Scientist: The target is the chemotaxis protein CheW from Spirochaetota: MAKQFVTFLMSDELYGIDIFNTQEIIRLPDLTPIPNSLEYVEGIINLRGNIIPVINLEKKFHMVSGMKNKREIIIIRAFNSLLGIIVNKVFRVIQVEESEIAQPPSILSGIEEEYIKGVTRIDDNSKVVILLDIEKMFFEEEVKNLQKMGG

The starting design is a 93-residue minibinder: NIREKFRRYYRILYDEDGEFYSVTFWLEIYLEMPEPDTKIIIYIIKRLIENLKDFLEENDDDFDDDDDDDDEDYDEFAEEFIEFLEEELEELQ

Where do they meet?

Colleague: The binder's second helix lies against target strands, around Val6, Ile25 and Val93. Its third helix reaches target Phe20, Gln23 and Arg48. All structures and binding effects here are computed predictions, not experimental measurements.

Scientist: The first trial puts leucine in place of binder Pro36 and tyrosine in place of Asn59, neither in steady contact with the target. Does that make the binder less effective?

Colleague: No, it is predicted to be about equally effective. Leu36, in a loop, only grazes target Gln4 and Gln95, and Tyr59 finds no lasting partner. The starting design remains the current lead.

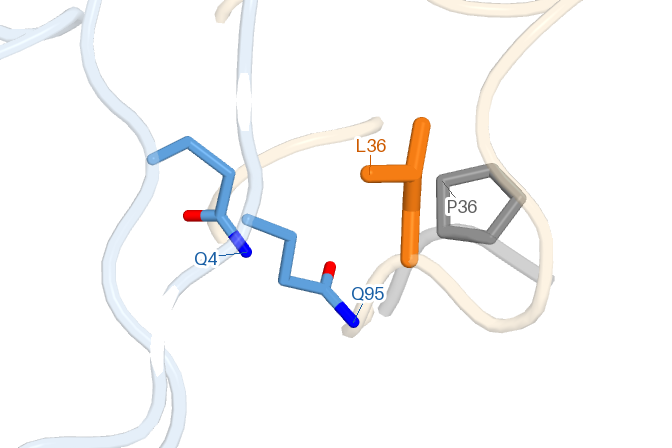
Leucine (orange) in place of binder Pro36 (gray), with target Gln4 and Gln95 (blue). Only one of the repeated predictions is pictured each time, with dashes for its possible hydrogen bonds; some don't hold up in repeat predictions, and the text doesn't count them.

Scientist: Next come phenylalanine in place of Ser22, which rests against target Glu24, and asparagine in place of loop residue Met33, against target Gln4. True or false: this binds less tightly.

Colleague: True, far less tightly in the prediction, with no reliable bound arrangement. Position 22 may lack room for a ring, though either mutation could be responsible.

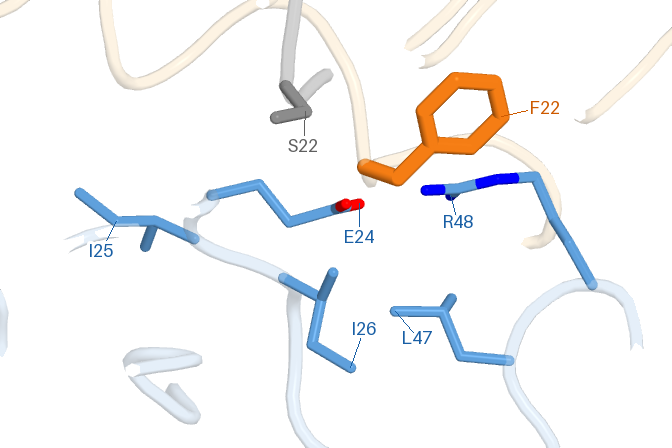
Phenylalanine in place of binder Ser22, with target Glu24, Ile25 and Ile26.

Scientist: Take arginine in place of loop residue Glu16, whose backbone hydrogen-bonds to target Arg27, and tyrosine in place of Ile29, which touches target Val93. How does binding compare?

Colleague: It is predicted to be weaker. Tyr29 reaches target Ile19 as well as Val93, but Arg16 disengages, and binder Trp26 loses its hydrogen bond to the target's Gln23 backbone. Those losses may outweigh the added packing.

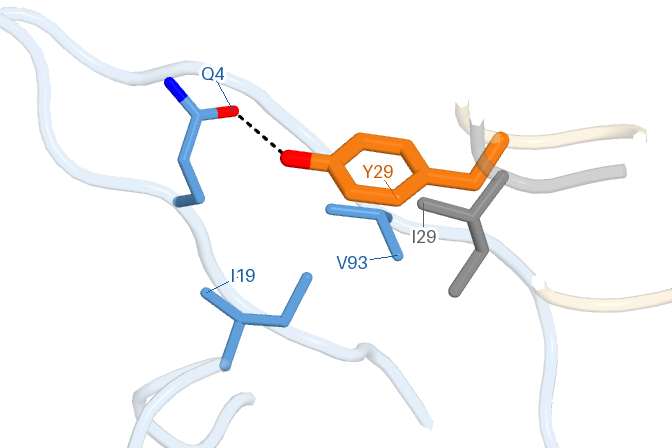
Tyrosine in place of binder Ile29, with target Ile19 and Val93.

Scientist: Now arginine goes in place of Asn51, which brushes target Glu24 and Arg48, with serine and lysine in place of the noncontacting Asp37 and Glu90. Does the binder stick better?

Colleague: Yes, predicted binding improves, and this becomes the current lead. Arg51 lies against target Arg48 despite their like charges, while Ser37 and Lys90 make no steady contact. The new packing or the binder's reduced negative charge might help.

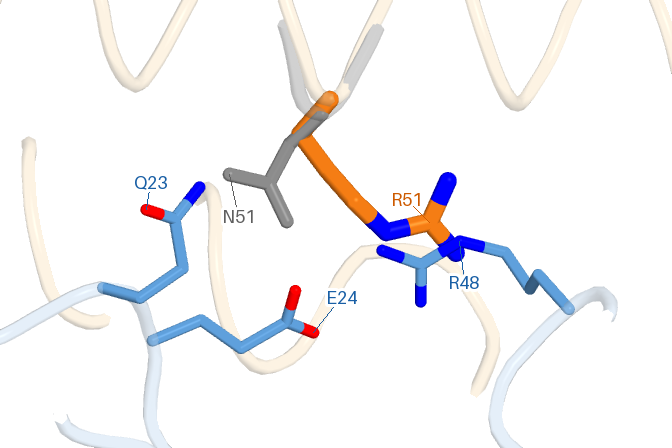
Arginine in place of binder Asn51, with target Glu24 and Arg48.

Scientist: Binder Tyr43 touches target Phe20 and hydrogen-bonds to the backbone there and at Thr22, while binder Asp54 and Glu58 form salt bridges with target Arg48. Would phenylalanine, asparagine and tyrosine in their respective places outcompete the current lead?

Colleague: No, that variant is expected to lose. Phe43 touches target Ile19 and Phe20 but lacks the hydrogen-bonding hydroxyl. Asn54 only skims target Arg48, while Tyr58 leans on it and bonds to its backbone, apparently too little compensation for the lost bonds and salt bridges.

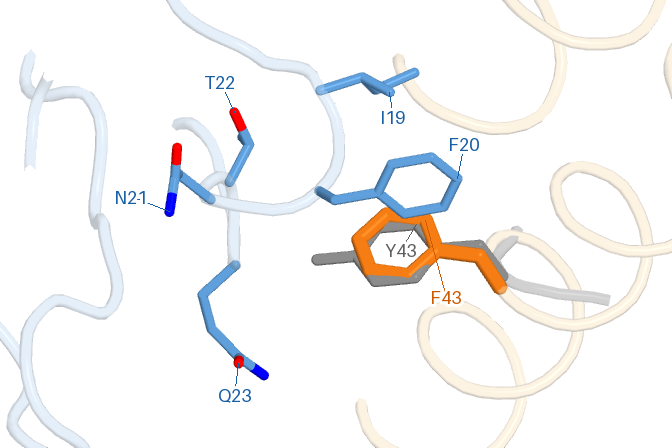
Phenylalanine in place of binder Tyr43, with target Ile19, Phe20 and Thr22.

Scientist: Consider histidine in place of that same Tyr43, asparagine in place of Glu16, by target Arg27, and arginine in place of the noncontacting Glu28. Is the binder less effective?

Colleague: No, about equally effective as modelled, so nothing carries forward. His43 bonds to the target backbone at Ile19 and Thr22 and still touches Phe20. Arg28 grazes target Phe91 and Arg92. Asn16 disengages, but binder Asp17 gains a salt bridge to target Arg27, perhaps offsetting this and other losses.

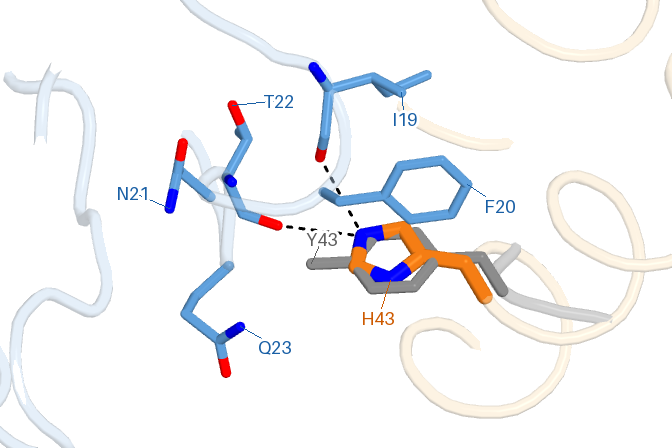
Histidine in place of binder Tyr43, with target Ile19, Phe20 and Thr22.

Scientist: Now glutamate goes in place of Tyr43, against target Phe20, and tryptophan in place of Glu32, which has no steady partner. True or false: binding weakens.

Colleague: True, predicted binding falls sharply, and the binder has no dependable placement. A negative charge probably suits neither the target's Phe20 ring nor nearby backbone carbonyls, though Trp32 may contribute.

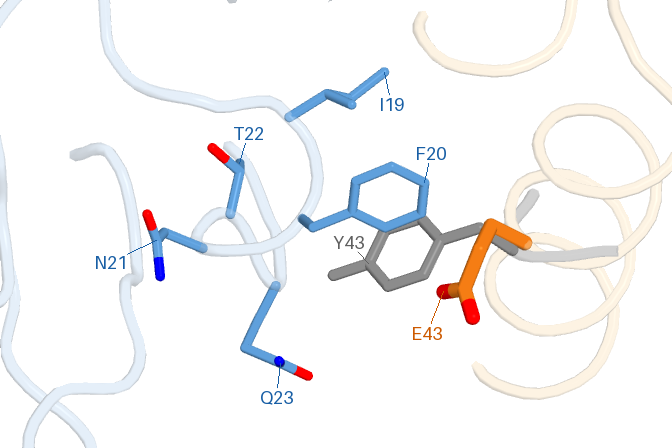
Glutamate in place of binder Tyr43, with target Phe20 and Thr22.

Scientist: Describe binding with histidine in place of both Glu16, by target Arg27, and Tyr43, by target Phe20.

Colleague: It is computed to be weaker than the current lead's. His43 again bonds to the target backbone at Ile19 and Thr22, while His16 loses target Arg27. This time binder Asp17 gains no salt bridge, which may explain the difference.

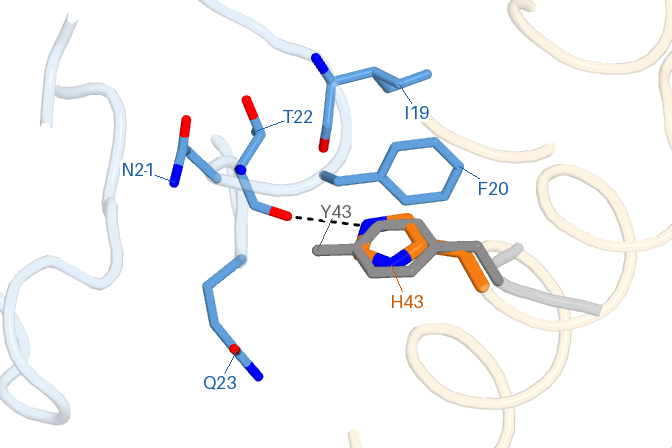
Histidine in place of binder Tyr43, with target Ile19, Phe20 and Thr22.

Scientist: Next are glutamate in place of Ser22, against target Glu24; phenylalanine in place of Met33, now just brushing target Gln4 and Val93; and serine in place of Ile40, against target Gln4, Ile19 and Phe20. Does binding improve?

Colleague: No, it is predicted to be much worse, with no trustworthy complex. Repulsion between binder Glu22 and target Glu24, or lost hydrophobic packing at position 40, could account for it.

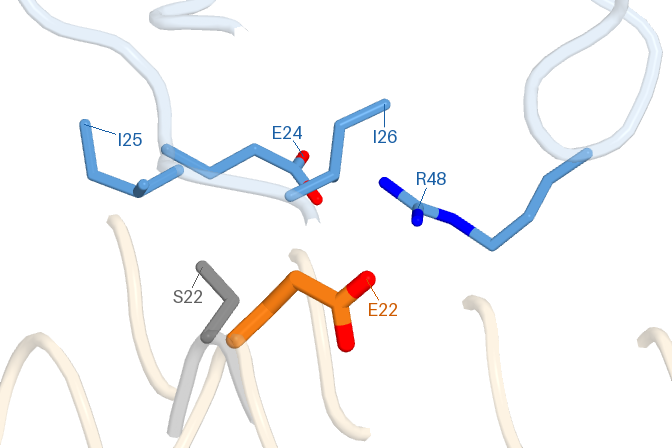
Glutamate in place of binder Ser22, with target Glu24 and Ile25.

Scientist: Binder Tyr21 covers target Ile25, Ile26 and Arg27 and hydrogen-bonds to Glu72. Would isoleucine in its place win, together with methionine in place of Lys39, on target Phe20, and aspartate in place of Arg51, on target Arg48?

Colleague: No, it is expected to lose heavily, and its position is unresolved. Isoleucine offers neither tyrosine's flat ring nor its hydroxyl, one plausible cause among these mutations.

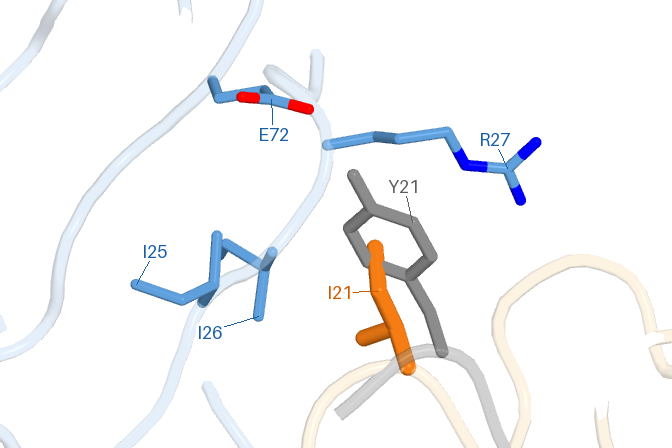
Isoleucine in place of binder Tyr21, with target Ile25, Ile26, Arg27 and Glu72.

Scientist: What about tryptophan in place of Tyr21 on that patch, threonine in place of Ile40, by target Phe20, and again aspartate in place of Arg51, by target Arg48? Is the binder less effective?

Colleague: Yes, far less by prediction, with no credible contacts to inspect. Tryptophan may be too bulky, but Asp51 is common to both of these trials, so the ring cannot be singled out.

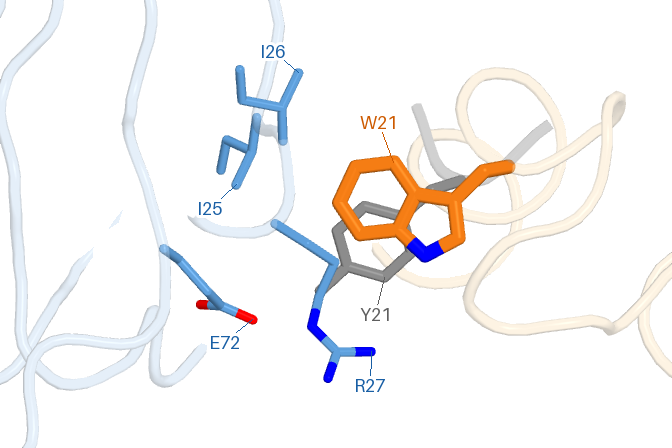
Tryptophan in place of binder Tyr21, with target Ile25, Ile26, Arg27 and Glu72.

Scientist: Now valine goes in place of Ile40, which touches target Gln4, Ile19 and Phe20, and histidine in place of Tyr43, bonded to the target backbone. True or false: this binds less tightly.

Colleague: False; it is predicted to bind more tightly and becomes the current lead. Val40 keeps only target Gln4, while His43 nestles against target Ile19 and Phe20 and bonds to the backbone of Ile19 and Thr22. Earlier His43 variants bring no gain, so the smaller valine may let it settle, or keeping Glu16 may matter.

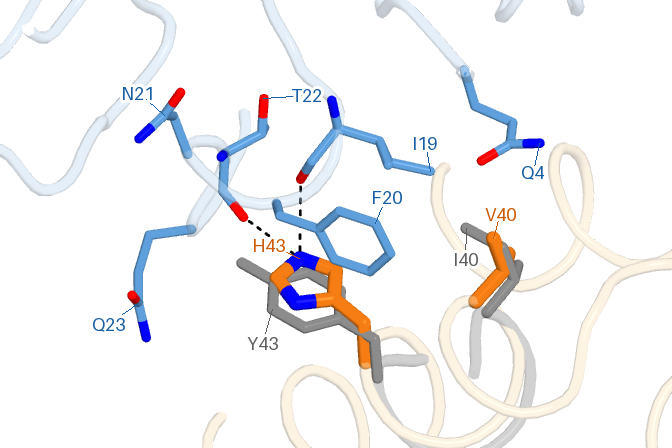
Histidine and valine in place of binder Tyr43 and Ile40, with target Gln4, Ile19, Phe20 and Thr22.

Scientist: How does binding compare with histidine in place of Tyr21, which spans target Ile25, Ile26, Arg27 and Glu72, and asparagine in place of the noncontacting loop residue Glu35?

Colleague: It is modelled as much weaker. His21 keeps the hydrogen bond to target Glu72 but loses packing there and on Ile26, while Asn35 has no steady partner. The smaller ring may cover too little, though the contacts hardly explain so large a drop.

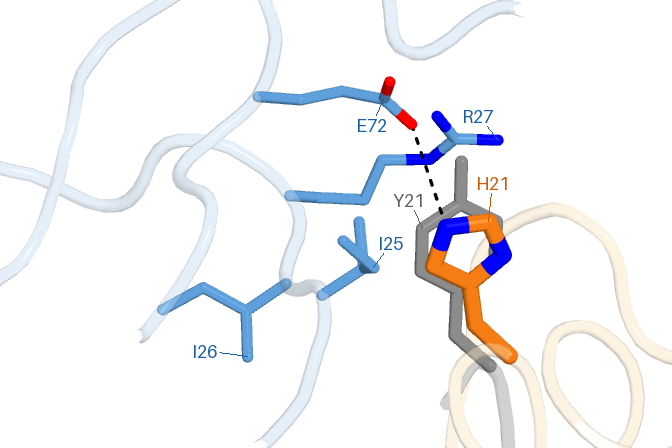
Histidine in place of binder Tyr21, with target Ile25, Ile26, Arg27 and Glu72.

Scientist: Leucine goes in place of Ser22, now also bonded to the target's Ile25 backbone, and glutamine in place of both Trp26 and His43, which contact target Ile19 and Thr22. Does the binder stick better?

Colleague: No, predicted binding is far worse, without a convincing fit. Leucine has no hydrogen-bonding side chain, and exchanging both rings for flexible amides probably sacrifices packing.

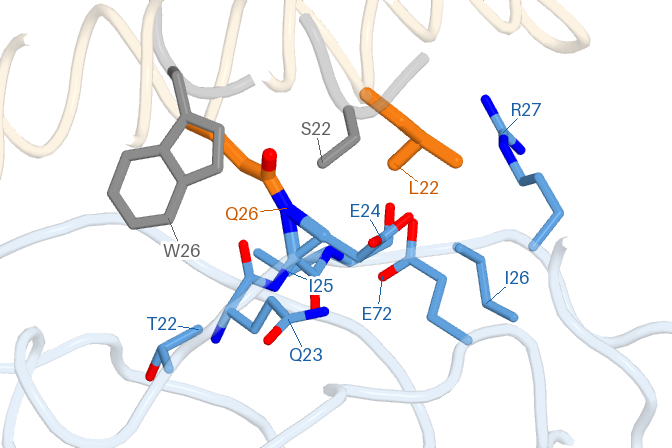
Leucine and glutamine in place of binder Ser22 and Trp26, with target Thr22, Glu24 and Ile25.

Scientist: Histidine in place of Tyr21 returns at the target's Ile25 patch, with aspartate in place of Glu32, which grazes target Arg92, and serine in place of Asp54, salt-bridged to target Arg48. Would this outcompete the current lead?

Colleague: No, it is expected to lose. His21 retains target Ile26 this time but again lacks packing on Glu72. Asp32 disengages, Ser54 offers target Arg48 only a hydrogen bond, and binder Ser22 loses its bond to the target backbone. These losses probably add up.

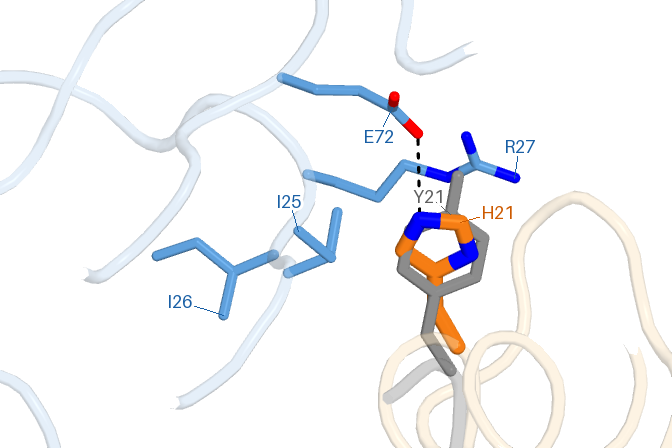
Histidine in place of binder Tyr21, with target Ile25, Ile26, Arg27 and Glu72.

Scientist: Along the third helix, tyrosine goes in place of His43, glutamine in place of Arg47 and isoleucine in place of Asp54, whose partners include target Ile19, Gln23 and Arg48 respectively. Is the binder less effective?

Colleague: Yes, much less as computed. Tyr43 keeps target Phe20 and Thr22 but loses Ile19, and Gln47 scarcely reaches target Gln23. Ile54 touches target Arg48, but the salt bridges from positions 54 and 58 vanish, which likely helps loosen the helix's grip.

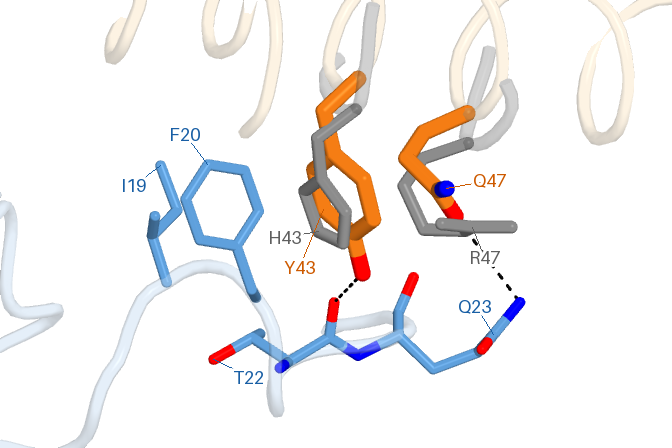
Tyrosine and glutamine in place of binder His43 and Arg47, with target Ile19, Phe20, Thr22 and Gln23.

Scientist: Take arginine in place of Ser22, by target Glu24 and Ile25, and alanine in place of His43, by target Ile19, Phe20 and Thr22. True or false: binding weakens.

Colleague: True, greatly in the prediction, and no clear binding mode emerges. Arginine may be too large despite complementing target Glu24's charge, and alanine cannot supply histidine's ring or hydrogen bonds.

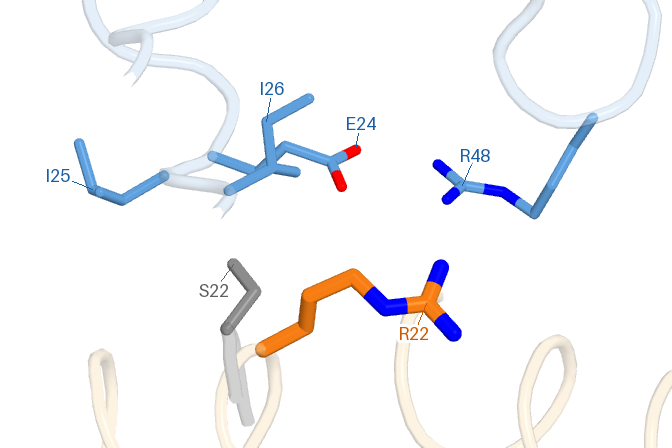
Arginine in place of binder Ser22, with target Glu24 and Ile25.

Scientist: Consider serine in place of Trp26, on target Ile19 and Thr22; tyrosine in place of Arg47, on target Gln23; and aspartate in place of Arg51, now salt-bridged to target Glu24. Does binding improve?

Colleague: No, it is predicted to be far worse, leaving the contacts uncertain. Losing the large ring could open a gap, and Asp51 could repel target Glu24.

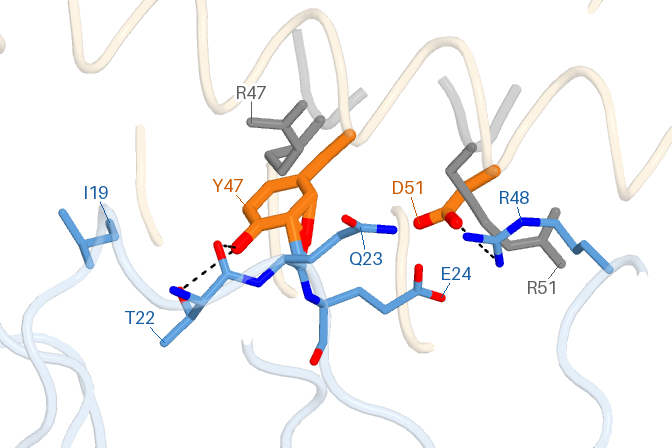
Tyrosine and aspartate in place of binder Arg47 and Arg51, with target Gln23, Glu24 and Arg48.

Scientist: Which design is best overall?

Colleague: The one carrying Ser37, Val40, His43, Arg51 and Lys90. Its interface is modelled with confidence, and it is predicted to bind far better than the start: NIREKFRRYYRILYDEDGEFYSVTFWLEIYLEMPEPSTKVIIHIIKRLIERLKDFLEENDDDFDDDDDDDDEDYDEFAEEFIEFLEEELKELQ

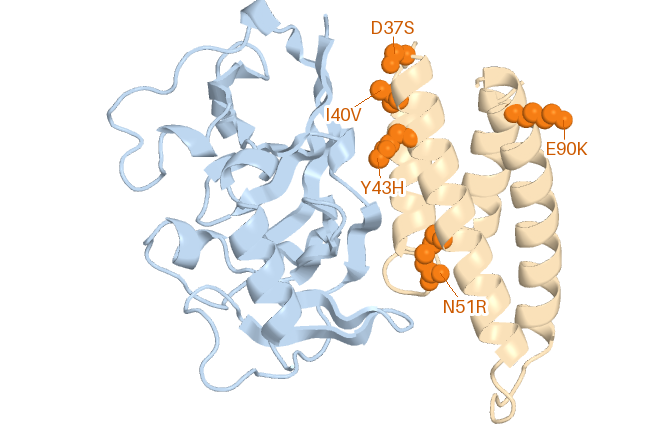
The final complex, with the target pale blue, the binder pale orange and side chains that differ from the start as orange spheres.

Scientist: What does this target want from a binder?

Colleague: Because the mutations come in groups, lessons about single positions are inferences. On the binder's second helix, the predictions favor tyrosine at 21, covering target Ile25 to Arg27 and bonding to Glu72, and a small hydrogen-bonding serine at 22. Binder Phe25, Trp26 and Ile29 supply hydrophobic packing, and the Glu16 loop holds target Arg27.

On the third helix, they favor histidine at 43, bonding to the target backbone, alongside valine at 40. They also favor arginine at 51 facing target Glu24, and acidic side chains at 54 and 58 facing target Arg48. They argue against larger residues at 22, replacing Tyr21, removing the rings at 26 or 43, placing negative charge at 43 or 51, and giving up the salt bridges to target Arg48.